User: The target is the bacterial ribosomal RNA large subunit methyltransferase H.

Target sequence: MRFEIIYPGKTKEDYLARGVDDFAQRLSRYIDLELKALKAPRPGKGDDEARLIREEGRLLLSRIPDDTLVVALDPGGRLLSSPELADLLGNWQEQGRSRLVFVLGGPLGLSAEVLSRADFTLSLSPMTFTHEMARLLLLEQLYRAWSIRLGTGYHK

Starting binder: MLKELTPRQQKIKFERQERLIEVVKEIVEKGMSKEEAEEKFRQYDEYAERLEEYLRTGKPPKR

A model of the two together, with the target as the first chain:
């Protein structure tokens, strides 16, 4: 199964970019993973936030093939333990799913269109983190989940 | 299967996430070498495993 993580804009905070790169490299030893920072729409003078959210959503959706399993990250989603996330991922692999895309929003969050397309909506925390922090936290959670699936020392 | 996390479990998950943010900030702010950063991440991994075991067993980490 191929995993993709897509989001609008590069990770600008240097420490977050460093952490994202580290956990992505660790995770890539176990799975076929690609991170895609899409070119975010730029706000113009007087831009309505709702319009920017919709434009970001359509950009994200344009990069998702129709037969792709979609996980959206949103504060209103399901808050899972590491074993629960591991079970969810394992079940999708056992179903023979070929591609899974995790979709993260920009500073304004995900559009309703993206949330409607999602097959599952995941929450990382009961507390609010920045959109760039969410990128790091997702990768760490995936690394944790994969370590559980493979028994690589986290559950000796 | 998919169970809601208890408030205690949510707090533990959040504390781990805060620690990760602090670790990556420290690595960059102190200009750590590759080897120093790897050791910091290993220490974080051990901490995270103790918290996951705590969530699983209900027993506080021994250390």
């Amino acid at each position: 199964m191929r995993f993709e993580i897509i989001y609008p804009g590069k990770t600008k905070e240097d420490y977050l970019a460093r952490g994202v790169d580290d956990f992505a490299q660790r995770l890539s030893r176990y799975i076929d993973l690609e991170l895609k920072a899409l070119k975010a729409p730029r706000p113009g003078k007087g831009d309505d936030e709702a319009r920017l959210i919709r434009e970001e959503g359509r950009l994200l959706l344009s990069r998702i093939p129709d037969d792709t399993l979609v996980v959206a990250l949103d504060p209103g989603g399901r808050l899972l333990s590491s074993p629960e996330l591991a079970d969810l991922l394992g079940n999708w692999q056992e179903q023979g799913r070929s591609r899974l895309v995790f979709v993260l929003g920009g500073p304004l969050g995900l559009s309703a269109e993206v949330l409607s397309r999602a097959d599952f909506t995941l929450s990382l925390s009961p507390m609010t983190f920045t959109h760039e922090m969410a990128r790091l936290l997702l990768l760490e959670q995936l690394y944790r989940a994969w370590s559980i699936r493979l028994g690589t020392g986290y559950h000796k | 299967m998919l169970k809601e996390l208890t408030p205690r479990q949510q707090k533990i998950k959040f504390e781990r996430q805060e620690r990760l943010i602090e670790v990556v900030k420290e690595i960059v702010e102190k200009g750590m070498s590759k080897e120093e950063a790897e050791e910091k991440f290993r220490q974080y991994d051990e901490y995270a495993e103790r918290l996951e075991e705590y969530l699983r067993t209900g027993k506080p980490p021994k250390r």

Advisor: All structures and outcomes here are model predictions, untested by experiment.

User: Tell me whether L2M+K25F+F41H leaves predicted binding better or worse than at the start.

Advisor: Much worse. Originally, binder L2 rests on target R78, L80 and F120, binder K25 on target Y15, and binder F41 on target D22 and F23. The variant cannot be placed reliably, so the responsible mutation is unclear.

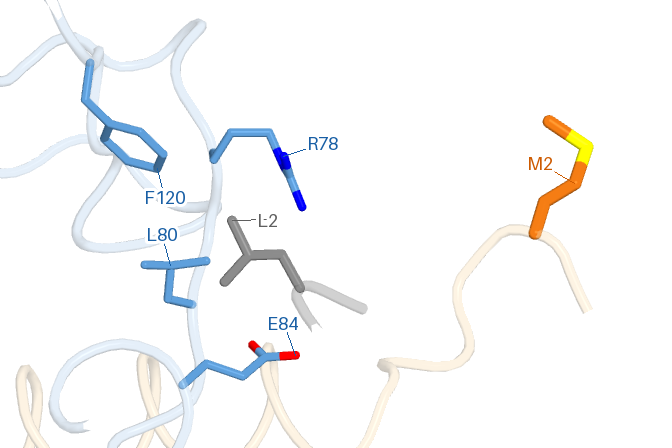
L2M, overlaid on the earlier pose near target R78, L80 and F120, with the old side chain gray, the new one orange and target residues blue. Each close-up shows one of several predicted models, with close polar atoms joined by dashes; some don't hold up in repeat predictions, and the text doesn't count them.

User: So if I introduce Q17L+V24F+F41L, does predicted binding go down?

Advisor: No, it rises sharply, making this the incumbent. Binder L17 gives up glutamine's hydrogen bonds to target L124 and S125 and packs against F129, L137 and Q141. Binder F24 keeps valine's contacts with target Y15 and L136 and also reaches R18, G19, D22 and F23, while binder L41 largely withdraws. Broader nonpolar packing plausibly helps, though no mutation is isolated.

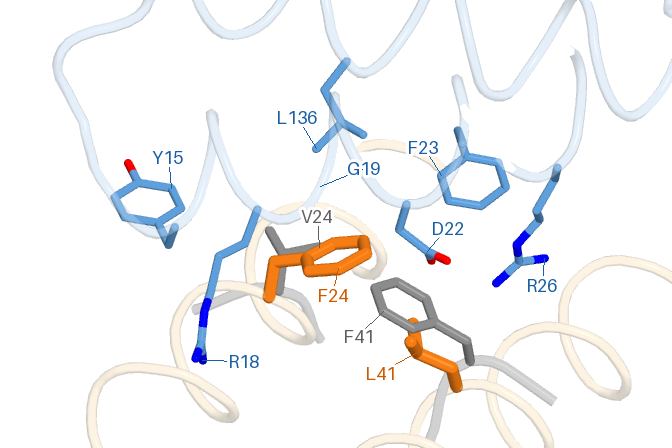
V24F and F41L, with target Y15, G19, D22, F23 and L136.

User: Does predicted binding survive L17R+L41F+E49Q intact?

Advisor: No, it weakens greatly, and no dependable pose emerges. Binder R17 would bring a charge against the hydrophobic target F129 and L137, a possible cause. But binder position 41 also grows, and position 49, beside target Y154, loses its charge.

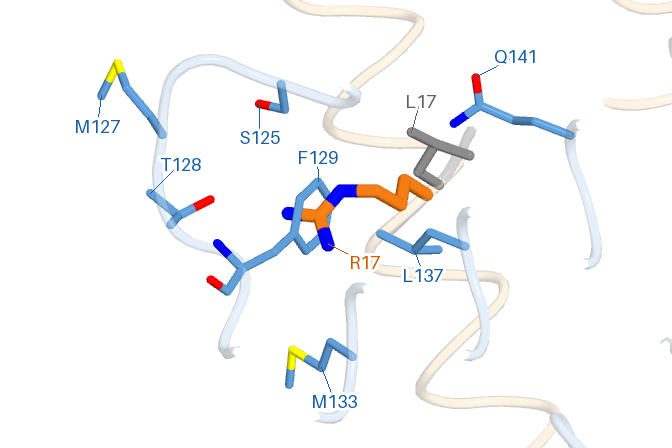
L17R, overlaid on the earlier pose near target F129, L137 and Q141.

User: With F24D+V28L+A48V, would you expect a stronger or weaker binder?

Advisor: Far weaker, with its placement uncertain. Aspartate replaces the broadly packed binder F24 and would put a negative charge near target D22. That looks costly, although enlarging binder V28, by target Y15, or binder A48, near target R144, could contribute.

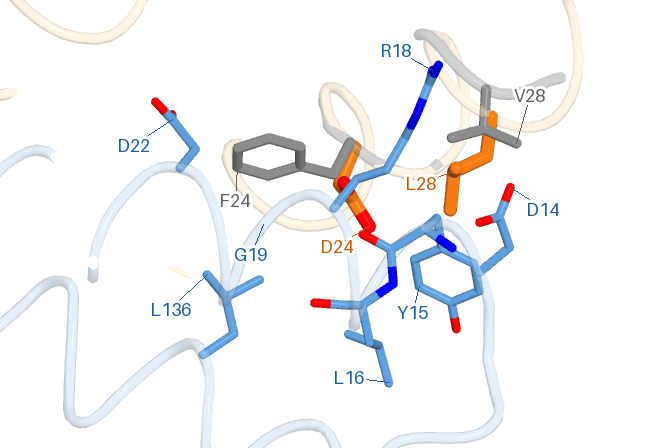
F24D and V28L, overlaid on the earlier pose near target Y15, D22 and L136.

User: Is R16Y neutral for predicted binding?

Advisor: Yes, about neutral, so the incumbent stays. Binder R16 forms a salt bridge with target E140 but lies near the like-charged R144. Tyrosine instead hydrogen-bonds to target S82 and Q141, while binder D45 loses its bridge to target R26. Gains and losses may cancel.

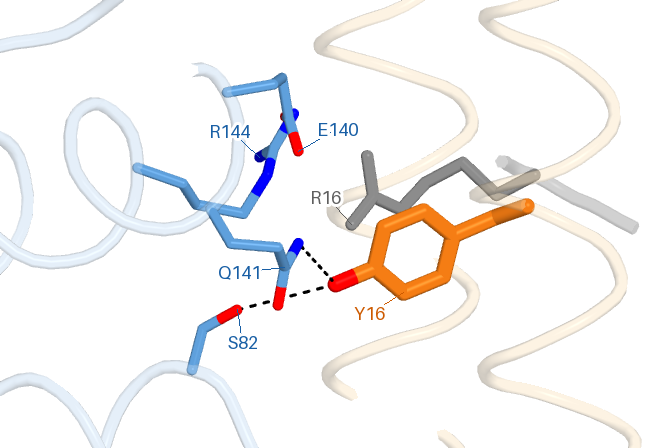
R16Y, with target S82, E140, Q141 and R144.

User: Tell me whether F14K is predicted to bind better or worse than the incumbent.

Advisor: Neither; it looks about equal and is not kept. Binder F14 touches target F129, whereas lysine lies against target M127. Its long carbon chain may substitute for the ring's packing.

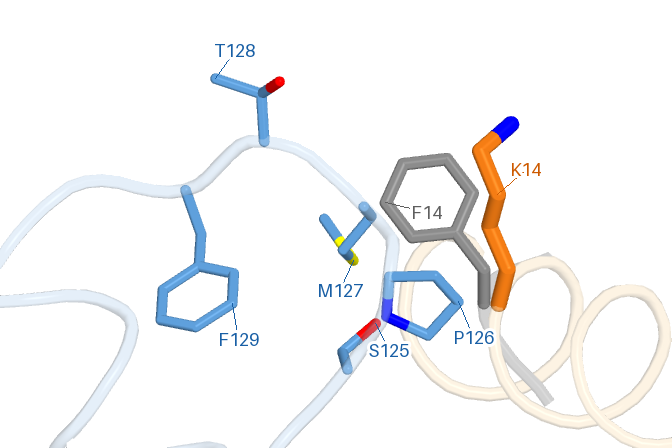
F14K, with target M127 and F129.

User: If I introduce K3I+F14Y+D45L, does predicted binding drop?

Advisor: Yes, steeply, and the binder has no convincing pose. Leucine cannot make binder D45's salt bridges with target R26 and R144, which may matter. Binder K3 holds target E84 through its backbone, and binder F14 touches target F129; the effects of replacing them cannot be separated out.

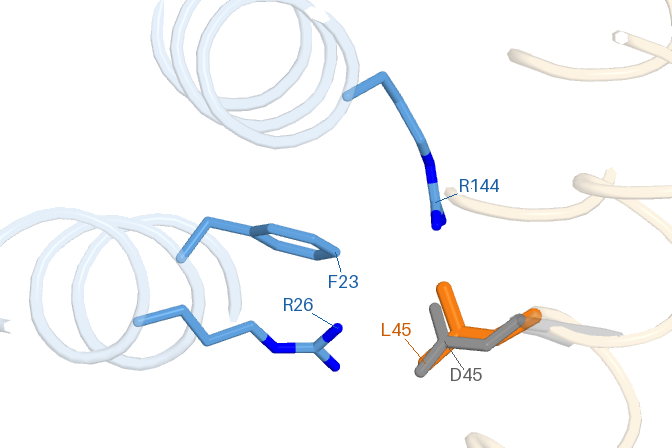
D45L, overlaid on the earlier pose near target F23, R26 and R144.

User: Does modelled binding come through L17A+F24I+Y44H intact?

Advisor: No, it weakens severely, leaving the pose unresolved. Binder Y44 only grazes target E140 and R144, but binder L17 and F24 pack well against target L137 and L136, respectively. Shrinking both probably leaves hydrophobic surface uncovered.

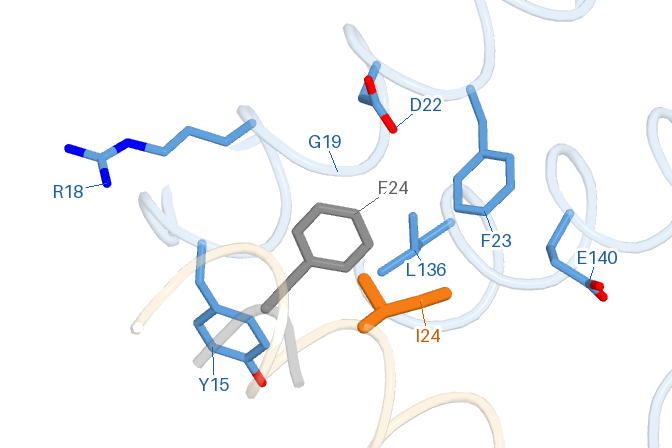
F24I, with target Y15, G19, F23 and L136.

User: Would you expect F14H+R16Y+E49D to give a stronger or weaker binder?

Advisor: Stronger, and it becomes the incumbent. Binder H14 still touches target F129, adds M127 and hydrogen-bonds to S125. Binder Y16 again bonds to target S82 and Q141. At binder position 49, the shorter acid trades packing on target Y154 for a salt bridge with R144. Since R16Y alone is neutral, the gain presumably needs at least one of the other mutations.

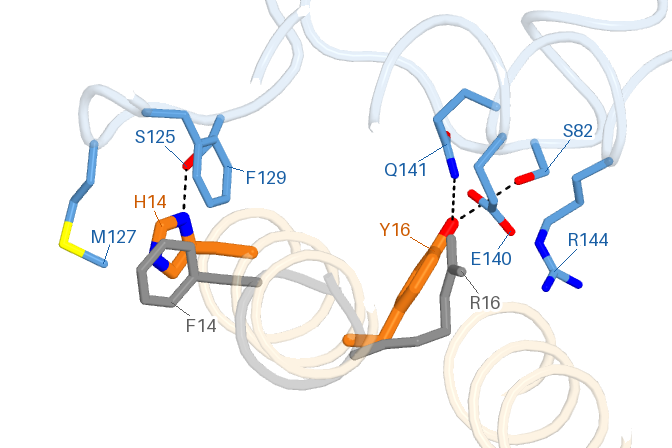
F14H and R16Y, with target S82, S125, M127, F129 and Q141.

User: Is L41H a neutral change in the predictions?

Advisor: No, it is highly detrimental. In the incumbent, binder L41 packs against target F23. Histidine exchanges that for a hydrogen bond to target R26, and binder F24 loses touch with target R18. The polar bond apparently cannot replace the nonpolar contact.

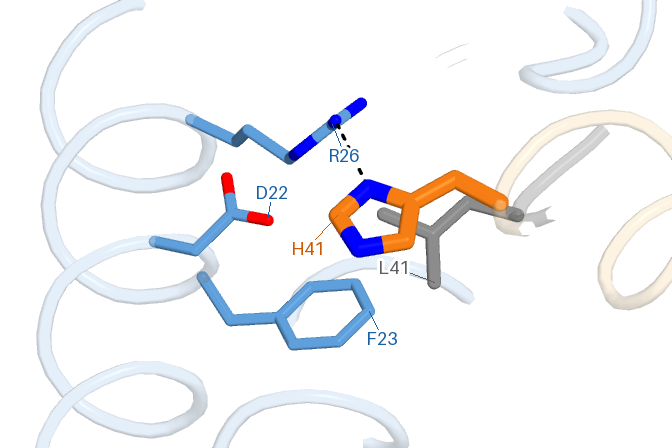
L41H, with target D22, F23 and R26.

User: Does L55I leave predicted binding better or worse?

Advisor: Better, so it joins the incumbent. Binder L55 rests against target S81, which isoleucine hardly reaches. The contacts do not explain this gain.

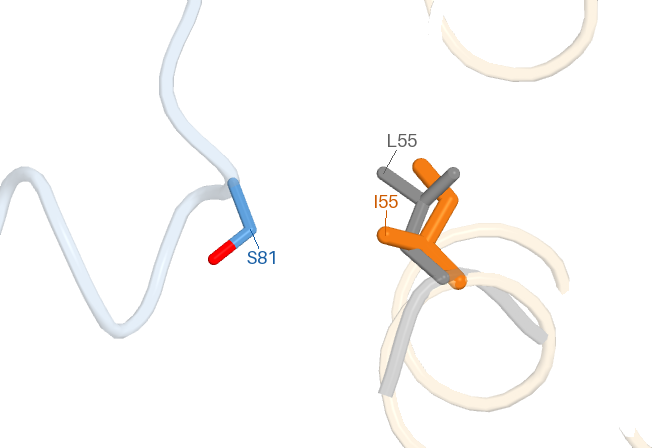
L55I, with target S81.

User: So with Q10R+E18M+F24L, does predicted binding go down?

Advisor: Yes, a long way. Binder positions 10 and 18 keep their respective contacts with target L79 and F129. Binder L24 touches target Y15, G19 and L136 but misses R18, D22 and F23, making the lost ring the likeliest cause.

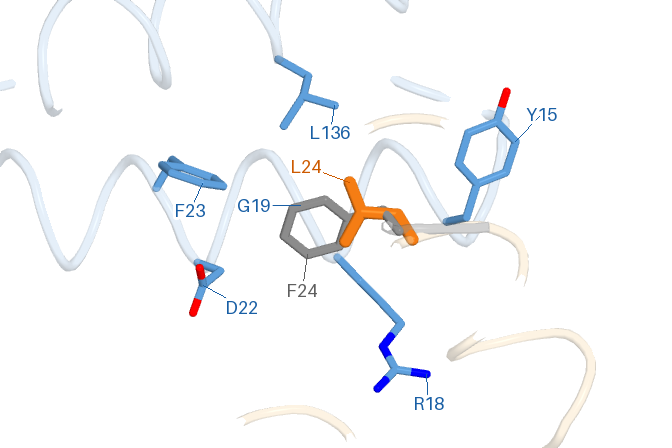
F24L, with target Y15, R18, G19, D22, F23 and L136.

User: Is binding expected to survive H14Y+E18Q+E52I intact?

Advisor: No, it weakens greatly. Binder Y14 packs on target M127 and F129 but lacks histidine's bond to S125, and binder Q18 only brushes target F129. Binder I52 loses glutamate's packing on target S81 and S82 and its hydrogen bonds to S82. The missing polar anchors may share the blame.

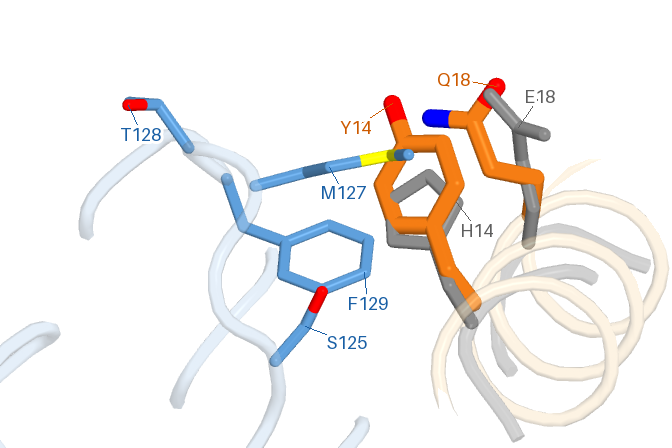
H14Y and E18Q, with target S125, M127 and F129.

User: Would F24L alone give a stronger or weaker binder in the model?

Advisor: Much weaker. Leucine retains target G19 and L136 but loses R18, D22 and F23. Binder L20 also slips off target L137, and binder L41 off target F23. This isolates position 24: being hydrophobic seems insufficient without the ring's breadth.

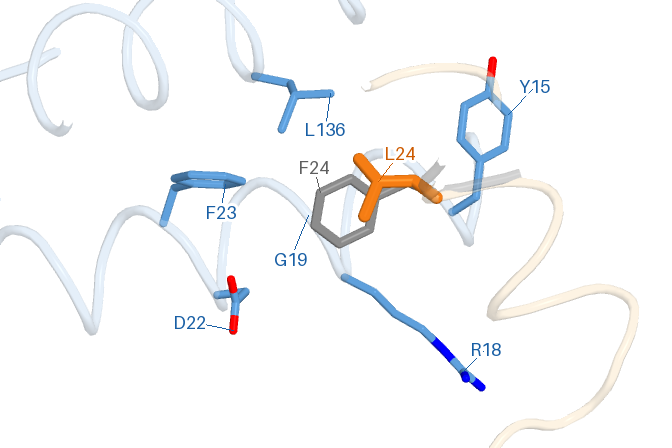
F24L, with target R18, G19, D22, F23 and L136.

User: Is F24Y neutral as far as predicted binding goes?

Advisor: Yes, roughly, and the incumbent keeps F24. Tyrosine preserves the ring's contacts, adds target Y15 and hydrogen-bonds to target D22. The aromatic ring appears to be what counts, with no clear benefit from the hydroxyl.

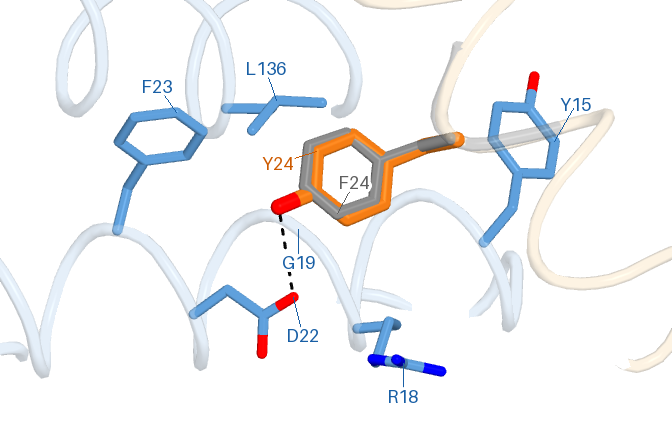
F24Y, with target Y15, D22, F23 and L136.

User: Tell me whether L17F+L20F+D45Q makes predicted binding better or worse.

Advisor: Far worse. Binder F17 touches the same residues as leucine, while binder F20 keeps target F23, L136 and E140 but loses L137. Binder Q45 swaps a salt bridge with target R144 for hydrogen bonds to E140, R144 and Y154. Binder Y16, F24 and L41 each lose contact too, suggesting that the rings crowd the interface, though the lost charge could also matter.

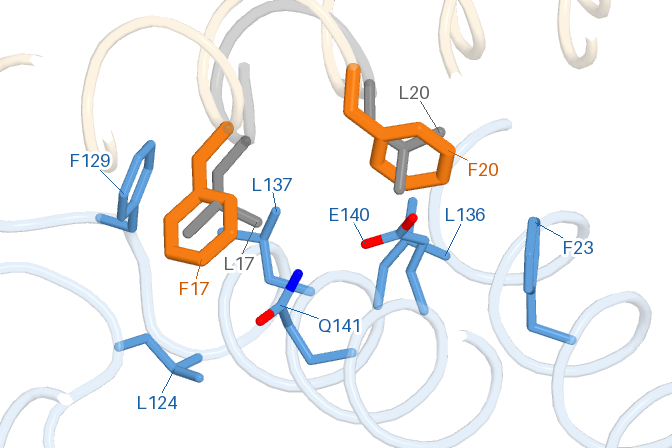
L17F and L20F, with target F23, F129, L136, L137 and E140.

User: If I introduce K3H, does predicted binding fall?

Advisor: No, it holds about steady, and the incumbent stands. Histidine keeps the backbone hydrogen bond to target E84 and adds a side-chain bond to it, but binder L2 loses its backbone bond to target R78, perhaps offsetting that.

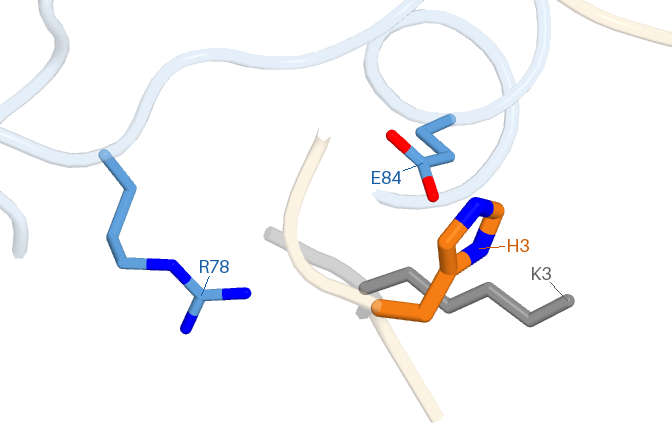
K3H, with target R78 and E84.

User: Which design is best overall, and what does this target want?

Advisor: The best carries F14H+R16Y+Q17L+V24F+F41L+E49D+L55I. It has a confidently modelled interface and is predicted to bind far better than the starting design.

Final binder: MLKELTPRQQKIKHEYLERLIEVFKEIVEKGMSKEEAEEKLRQYDEYADRLEEYIRTGKPPKR

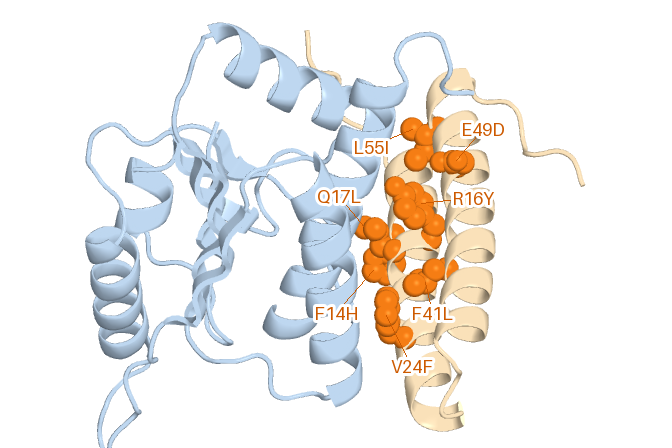
The final complex, with the target pale blue, the binder pale orange and side chains that differ from the start as orange spheres.

The predictions favor a nonpolar face on the binder's first helix. The clearest preference is for phenylalanine or tyrosine at position 24, spanning target G19, D22, F23 and L136. Leucines at binder positions 17 and 20 cover target F129, L136 and L137, and binder L41 meets target F23. Isoleucine is favored at binder position 55, for unclear reasons.

Around this core, the favored design places binder H14 by target S125, binder Y16 and E52 by target S82, and binder D45 and D49 against target R144, though their individual benefits are unproven. Binder positions 2 and 3 make backbone bonds to target R78 and E84.

The predictions argue most directly against leucine at binder position 24 and histidine at 41. On the weaker evidence of combined mutations, they also discourage a charged or tiny residue at 17, rings at both 17 and 20, and removing the acid at 45 or 52.